# Design review: a minibinder against Leptospira cytochrome c

The binder covered a surface of Leptospira cytochrome c formed mainly by two loops and bordered by helices, where aromatic, leucine and proline side chains lay among charged and polar groups.

Target sequence: MIETQKEKRFRFLFVFFLLSASSILQNCSLAEDAELKKGREIFEKYCVLCHGSEGLGNGKLANGKNVRPANLQISRLTDEQKYQIITKGGQAVGRSSFMPPWGLEFSQSDLKSLVLYINTLKKQ

Starting binder, 66 residues: MKFTPEEIEEKFEMAKQLETKEEIEALYMIIKAFYTWMVKYKEYTEENLKDFKKKLKILEELLKKV

Here is the predicted structure of the unmutated complex.
Amino acid sequence: MIETQKEKRFRFLFVFFLLSASSILQNCSLAEDAELKKGREIFEKYCVLCHGSEGLGNGKLANGKNVRPANLQISRLTDEQKYQIITKGGQAVGRSSFMPPWGLEFSQSDLKSLVLYINTLKKQ
Amino acid sequence: MKFTPEEIEEKFEMAKQLETKEEIEALYMIIKAFYTWMVKYKEYTEENLKDFKKKLKILEELLKKV
Repeated sequence: MIETQKEKRFRFLFVFFLLSASSILQNCSLAEDAELKKGREIFEKYCVLCHGSEGLGNGKLANGKNVRPANLQISRLTDEQKYQIITKGGQAVGRSSFMPPWGLEFSQSDLKSLVLYINTLKKQ
Repeated sequence: MKFTPEEIEEKFEMAKQLETKEEIEALYMIIKAFYTWMVKYKEYTEENLKDFKKKLKILEELLKKV
């Protein structure tokens, strides 16, 4: 019995589809890991001085007359609210004037990555 | 965006506790973030702008020594 050309072609296309789907899923996972890594790099380099390495608001520069960095572990803010505060600074949203506006120093995607990382600090 | 001279000096005096090049670079970027925003959006007093520019110069010189 001769296997049909249509059946051989279907089996080939099915295997090709499975290989392509696997590559797509791997790329999505790698992109999220890279985004979290980028957000972590920004946080560790520029945010820790005030917020502390665990986001408790206990960094080296946290003490001062008019400065109380937020405890990011207990934040109730939405991602958009966090993004706006980080972009525009604390004073622009009625918070501490010592929270700097980062919107001109980092790209929009970098700041979204930072928010993604900050969300990993929250206590469940 | 407005700060008293005392507020600016308080934060800068706390910077004397910074020990590593990385920490001093982080402070520089924090002050630069305020400065660039003030300039772009014209949200400043002349006193704040002058003070922040001066602080940036001091930190630039300090980074050359570390």

The binder's N-terminus and first helix lay against the target loops around Leu61 and Phe98, while its second helix reached from target Tyr46 and Leu49 across Trp102 to Glu105. All structures and outcomes were computed rather than measured, with each effect judged by comparing predicted interfaces.

## 1. Leu18Tyr/Lys32Pro

Leu18Tyr/Lys32Pro was predicted to bind far more weakly than the starting design. Binder Leu18 had rested against target Leu49, and binder Lys32 had formed a salt bridge with target Glu105. The variant could not be placed reliably, perhaps because proline disrupted the second helix.

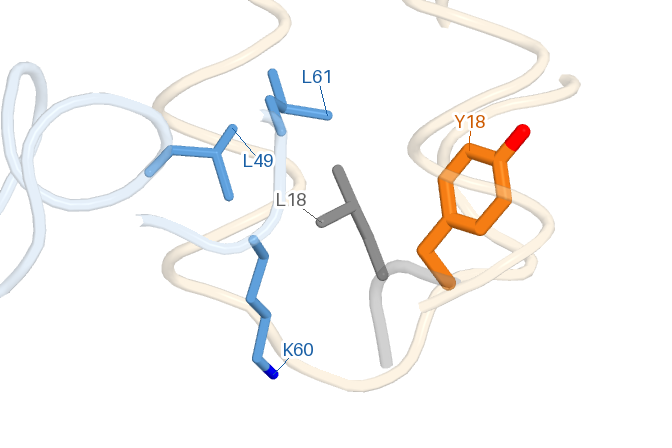
Leu18Tyr is shown with target Leu49, Lys60 and Leu61, with the old side chain gray, the new one orange and target residues blue. Dashes in these pictures mark polar contacts in a single prediction; the discussion ignores those that don't recur across predictions.

## 2. Met1Ser/Phe3Leu

Met1Ser/Phe3Leu was predicted to be tolerated, without benefit, and was not kept. At the binder's N-terminus, serine gave up methionine's contact with target Pro101, while leucine covered target Ser97 and Phe98 as phenylalanine had. Neither original side chain seemed essential.

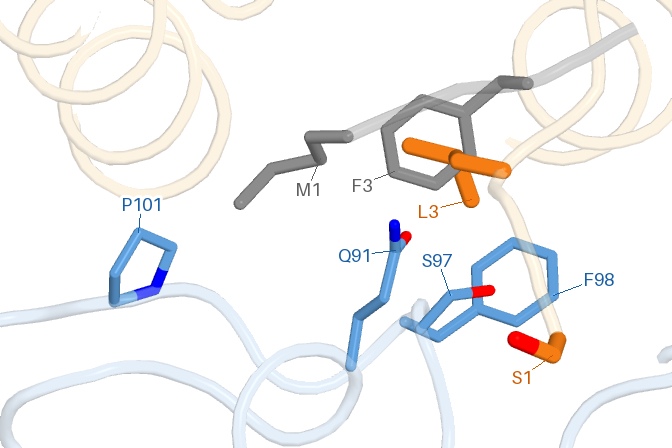
Met1Ser/Phe3Leu is shown with target Gln91, Ser97, Phe98 and Pro101.

## 3. Ala15Val/Lys40Phe

Ala15Val/Lys40Phe matched the starting design in silico and was set aside. Valine lost alanine's marginal contact with target Leu61. Phenylalanine leaned on target Leu104 as lysine had, suggesting that this contact needed no charge.

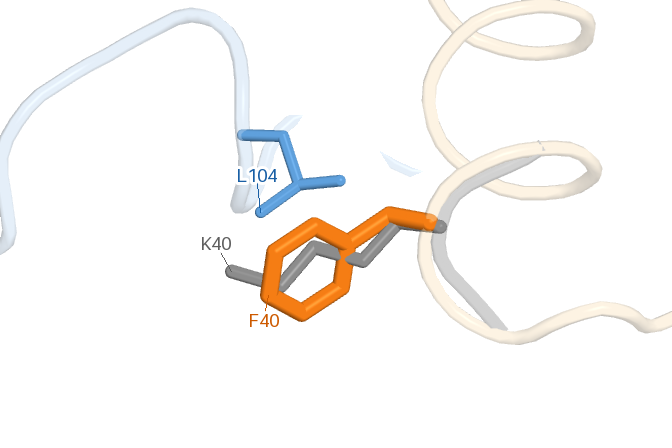
Lys40Phe appears beside target Leu104.

## 4. Leu27Phe/Ile30Gln

Leu27Phe/Ile30Gln was predicted to bind more tightly and became the best design so far. In the second helix, Leu27 had only grazed target Leu49 and Leu61, whereas phenylalanine packed against the latter. Glutamine retained isoleucine's contacts with target Pro100 and Trp102, and binder Gln17 gained a hydrogen bond to the backbone of target Lys60. Fuller hydrophobic packing may have helped, but neither substitution was tested alone.

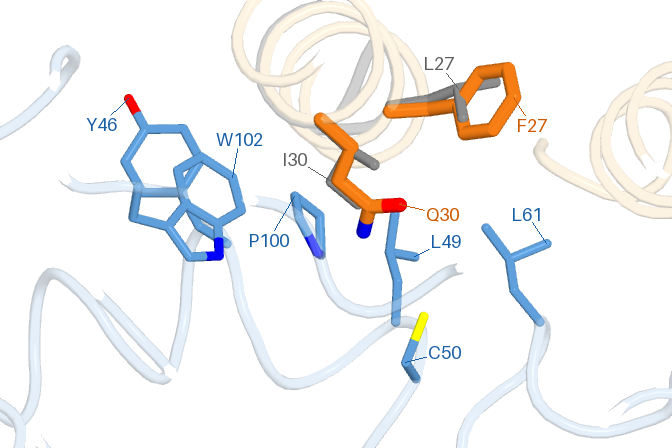
Leu27Phe/Ile30Gln is shown with target residues including Leu49, Leu61, Pro100 and Trp102.

## 5. Glu7Gln/Ala15Leu

The calculation rated Glu7Gln/Ala15Leu level with the best design so far, which stayed in place. In the first helix, glutamine exchanged packing against target Phe98 for a hydrogen bond to target Ser97. Leucine at binder position 15, like valine earlier, found no lasting contact.

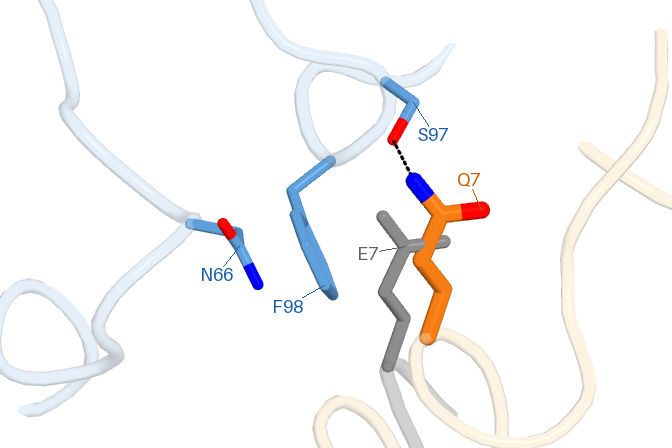
Glu7Gln appears with target Asn66, Ser97 and Phe98.

## 6. Met14Leu/Glu23Asp

Met14Leu/Glu23Asp left predicted binding about the same and was not adopted. Leucine still met target Leu61 and Asn63, trading target Ala62 and Gly64 for Val67. Aspartate preserved the salt bridge to target Lys60, so a shorter acid apparently sufficed.

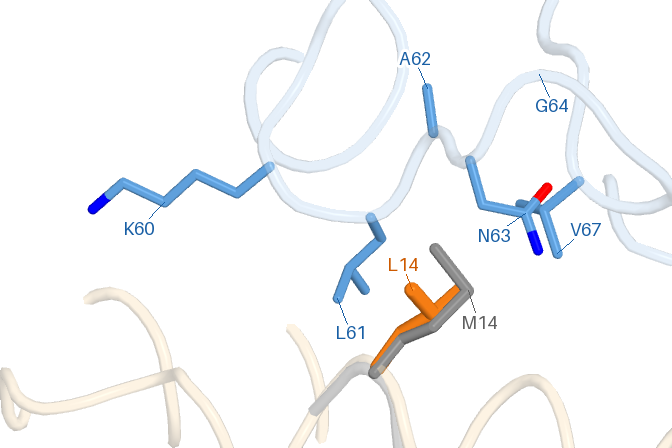
Met14Leu is shown with target Lys60 through Gly64 and Val67.

## 7. Glu10Asp/Leu18Phe

Glu10Asp/Leu18Phe was a poorer predicted binder and was dropped. Binder Glu10 had hydrogen-bonded to target Asn66 and the backbone of target Lys65, but aspartate scarcely reached that loop. Phenylalanine kept leucine's contacts and added target Lys60. The shortened acid was a plausible cause, although the ring could also have contributed.

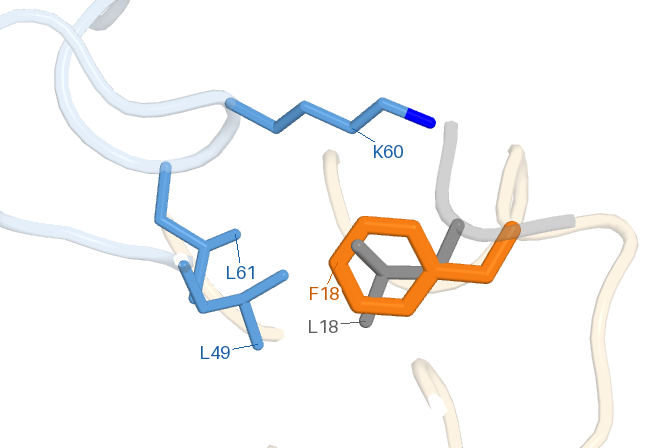
Leu18Phe appears with target Leu49, Lys60 and Leu61.

## 8. Glu10Arg/Glu23Leu

The calculation strongly disfavored Glu10Arg/Glu23Leu. Arginine lost the hydrogen bonds to target Lys65 and Asn66, while leucine touched target Lys60 without a salt bridge. Removing two acids and adding a positive charge probably suited this lysine-bearing loop poorly.

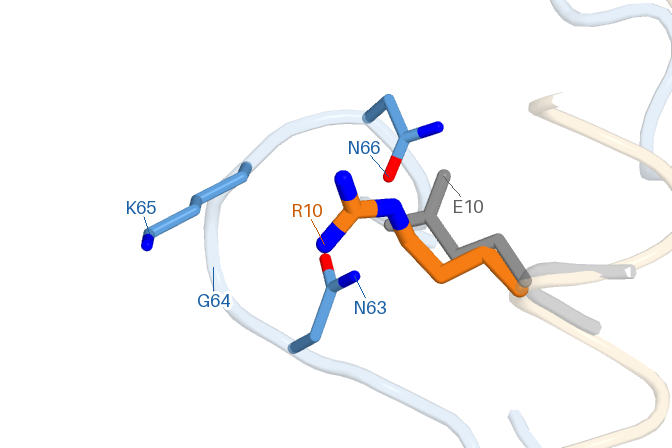
Glu10Arg is shown with target Asn63 through Asn66.

## 9. Glu7Arg/Phe34Tyr

Glu7Arg/Phe34Tyr was predicted to be neutral and was not carried forward. Arginine stayed against target Phe98 and added a hydrogen bond to target Ser97. Tyrosine bonded to the backbone of both while retaining the ring's packing against target Pro100 and Pro101. Losses elsewhere, or the cost of burying polar groups, may have offset these bonds.

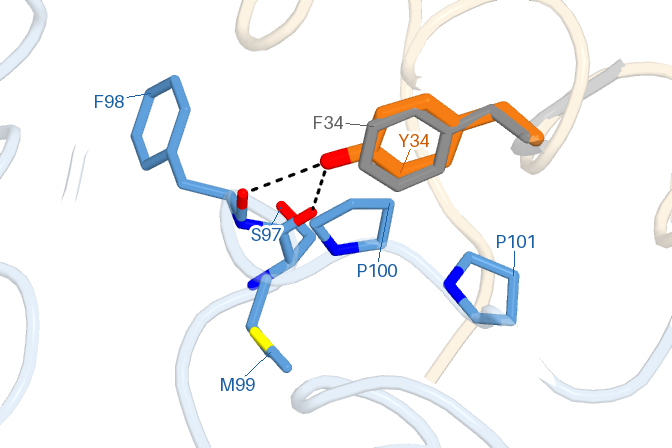
Phe34Tyr appears with target Ser97 through Pro101.

## 10. Lys2Phe/Ala33Leu

Lys2Phe/Ala33Leu underperformed the best design so far in silico. Phenylalanine replaced a backbone hydrogen bond to target Gln91 with packing. Leucine extended alanine's contacts to target Pro100, Pro101 and Leu104, but binder Lys32 and Thr36 lost their polar links to target Glu105. The added packing may have come at their expense.

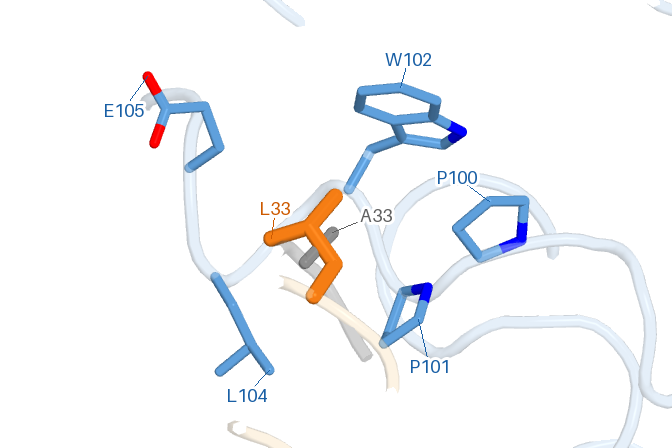
Ala33Leu is shown with target Pro100, Pro101, Trp102, Leu104 and Glu105.

## 11. Glu10Leu/Leu18Glu

Glu10Leu/Leu18Glu was predicted to be severely damaging. Leucine could not reproduce glutamate's hydrogen bonds to the target loop, and the new glutamate in the binder's connecting loop lost the packing against target Leu49 and Leu61. Each position seemed to have received chemistry unsuited to its partners.

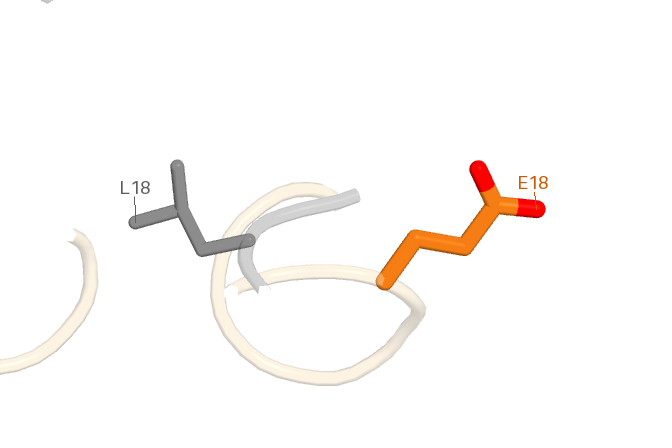
Leu18Glu is shown with the old binder overlaid on the new pose and no target residue near enough to draw.

## 12. Leu18Ile/Ala33Met

Leu18Ile/Ala33Met was a comparable predicted binder and was not retained. Isoleucine preserved the contacts with target Leu49 and Leu61. Methionine kept alanine's contacts with target Trp102 and Glu105 and added target Pro101, suggesting room for a larger side chain if it was flexible.

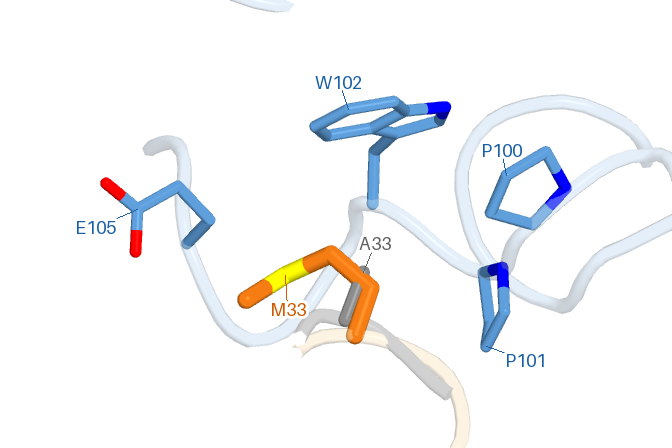
Ala33Met appears with target Pro100, Pro101, Trp102 and Glu105.

## 13. Lys11Phe/Thr36Arg

Lys11Phe/Thr36Arg was favored by the calculation and became the best design so far. Phenylalanine took over lysine's packing against target Phe98. Where threonine had hydrogen-bonded to target Glu105, arginine formed a salt bridge, replacing that of binder Lys32, and also bonded to the backbone of target Leu104. Aromatic packing, arginine's reach or both could have explained the gain.

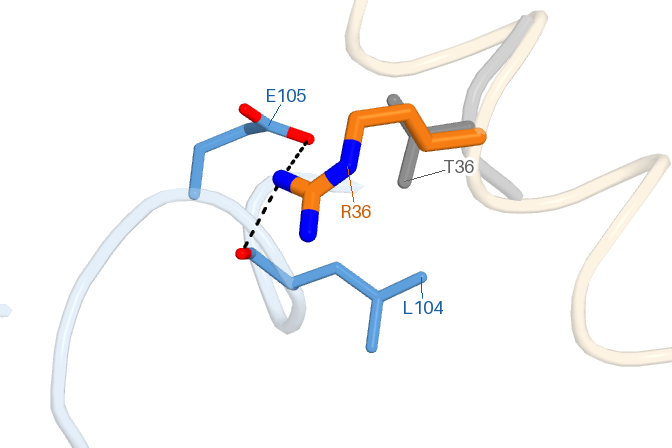
Thr36Arg is shown with target Leu104 and Glu105.

## 14. Phe27Leu/Ala33Phe

Phe27Leu/Ala33Phe was predicted to bind much more weakly than the best design so far. Restoring leucine loosened the contact with target Leu61. The new ring met target Trp102 and Glu105 as alanine had, but binder Met29 lost target Trp102 and binder Arg36 lost its bond to the target backbone. A rigid ring may have shifted the helix, compounding the reversion.

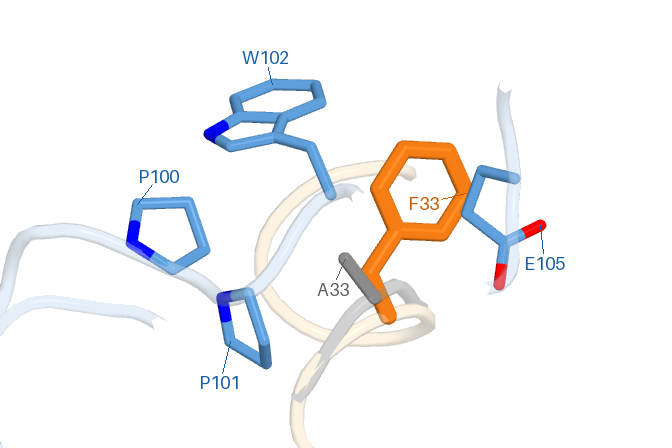
Ala33Phe appears with target Pro100, Pro101, Trp102 and Glu105.

## 15. Leu18Met/Lys32Pro

In silico, Leu18Met/Lys32Pro underperformed by a wide margin. Methionine kept target Leu61 and added target Leu49, while proline, like lysine, only brushed target Glu105. These contacts did not explain the drop. Helix distortion was the likelier cause, since proline lacks a backbone amide hydrogen and both variants containing it fared badly.

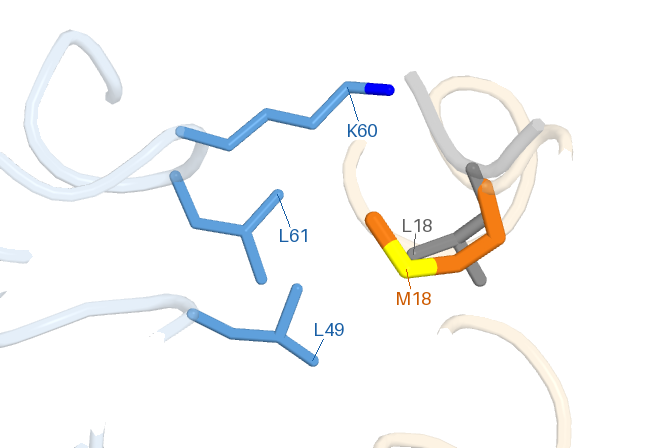
Leu18Met is shown with target Leu49, Lys60 and Leu61.

## 16. Phe3Thr/Phe34Ile

Phe3Thr/Phe34Ile was predicted to be damaging and was discarded. Threonine replaced packing against target Ser97 with a hydrogen bond and also met target Phe98. Binder Phe34 had spanned target Phe98 through Pro101, whereas isoleucine reached only Pro100, so losing that broad ring may have mattered most.

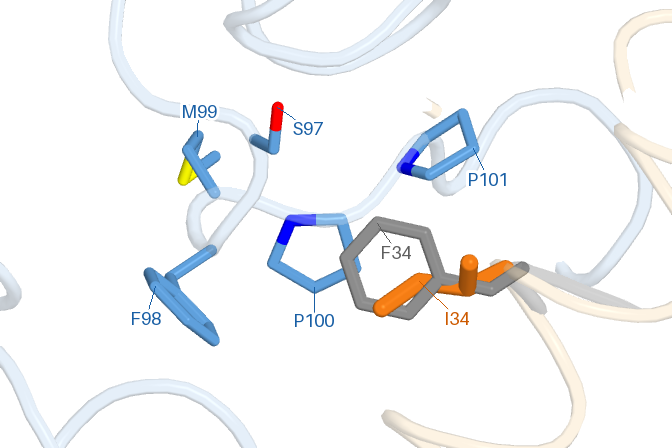
Phe34Ile appears with target Ser97 through Pro101.

## The final design and the target's preferences

The best design overall carried Lys11Phe/Leu27Phe/Ile30Gln/Thr36Arg, from variants 4 and 13. It was a far better predicted binder than the start, with a confidently modelled interface.

Final binder: MKFTPEEIEEFFEMAKQLETKEEIEAFYMQIKAFYRWMVKYKEYTEENLKDFKKKLKILEELLKKV

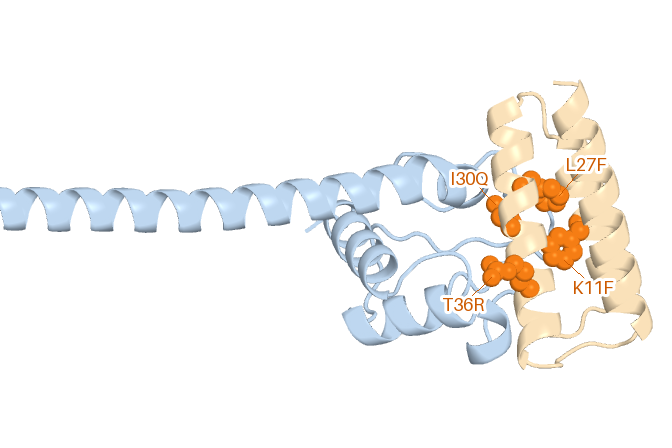
The final complex is shown with the target pale blue, the binder pale orange and the substituted side chains as orange spheres.

The predictions favored a largely hydrophobic center. Binder Phe27 and nonpolar side chains at positions 14 and 18 covered target Leu61, and binder Phe11 met target Phe98. Phenylalanine or tyrosine at binder position 34 suited target Pro100 and Pro101, with binder Gln30 alongside on target Trp102. Binder Trp37 also packed broadly, but was never varied.

Around that center, the predictions favored complementary polar groups: glutamate at binder position 10 for the target loop around Lys65, either acid at 23 for target Lys60, and arginine at 36 for target Glu105. Binder positions 7, 15 and 40 were permissive, and 33 accepted alanine or methionine.

The calculation disfavored variants that put proline in the second helix, replaced binder Glu10, or carried glutamate at binder position 18, leucine at 23, leucine or phenylalanine at 33, or isoleucine at 34. Because substitutions always came in pairs, each single-position preference remained an inference.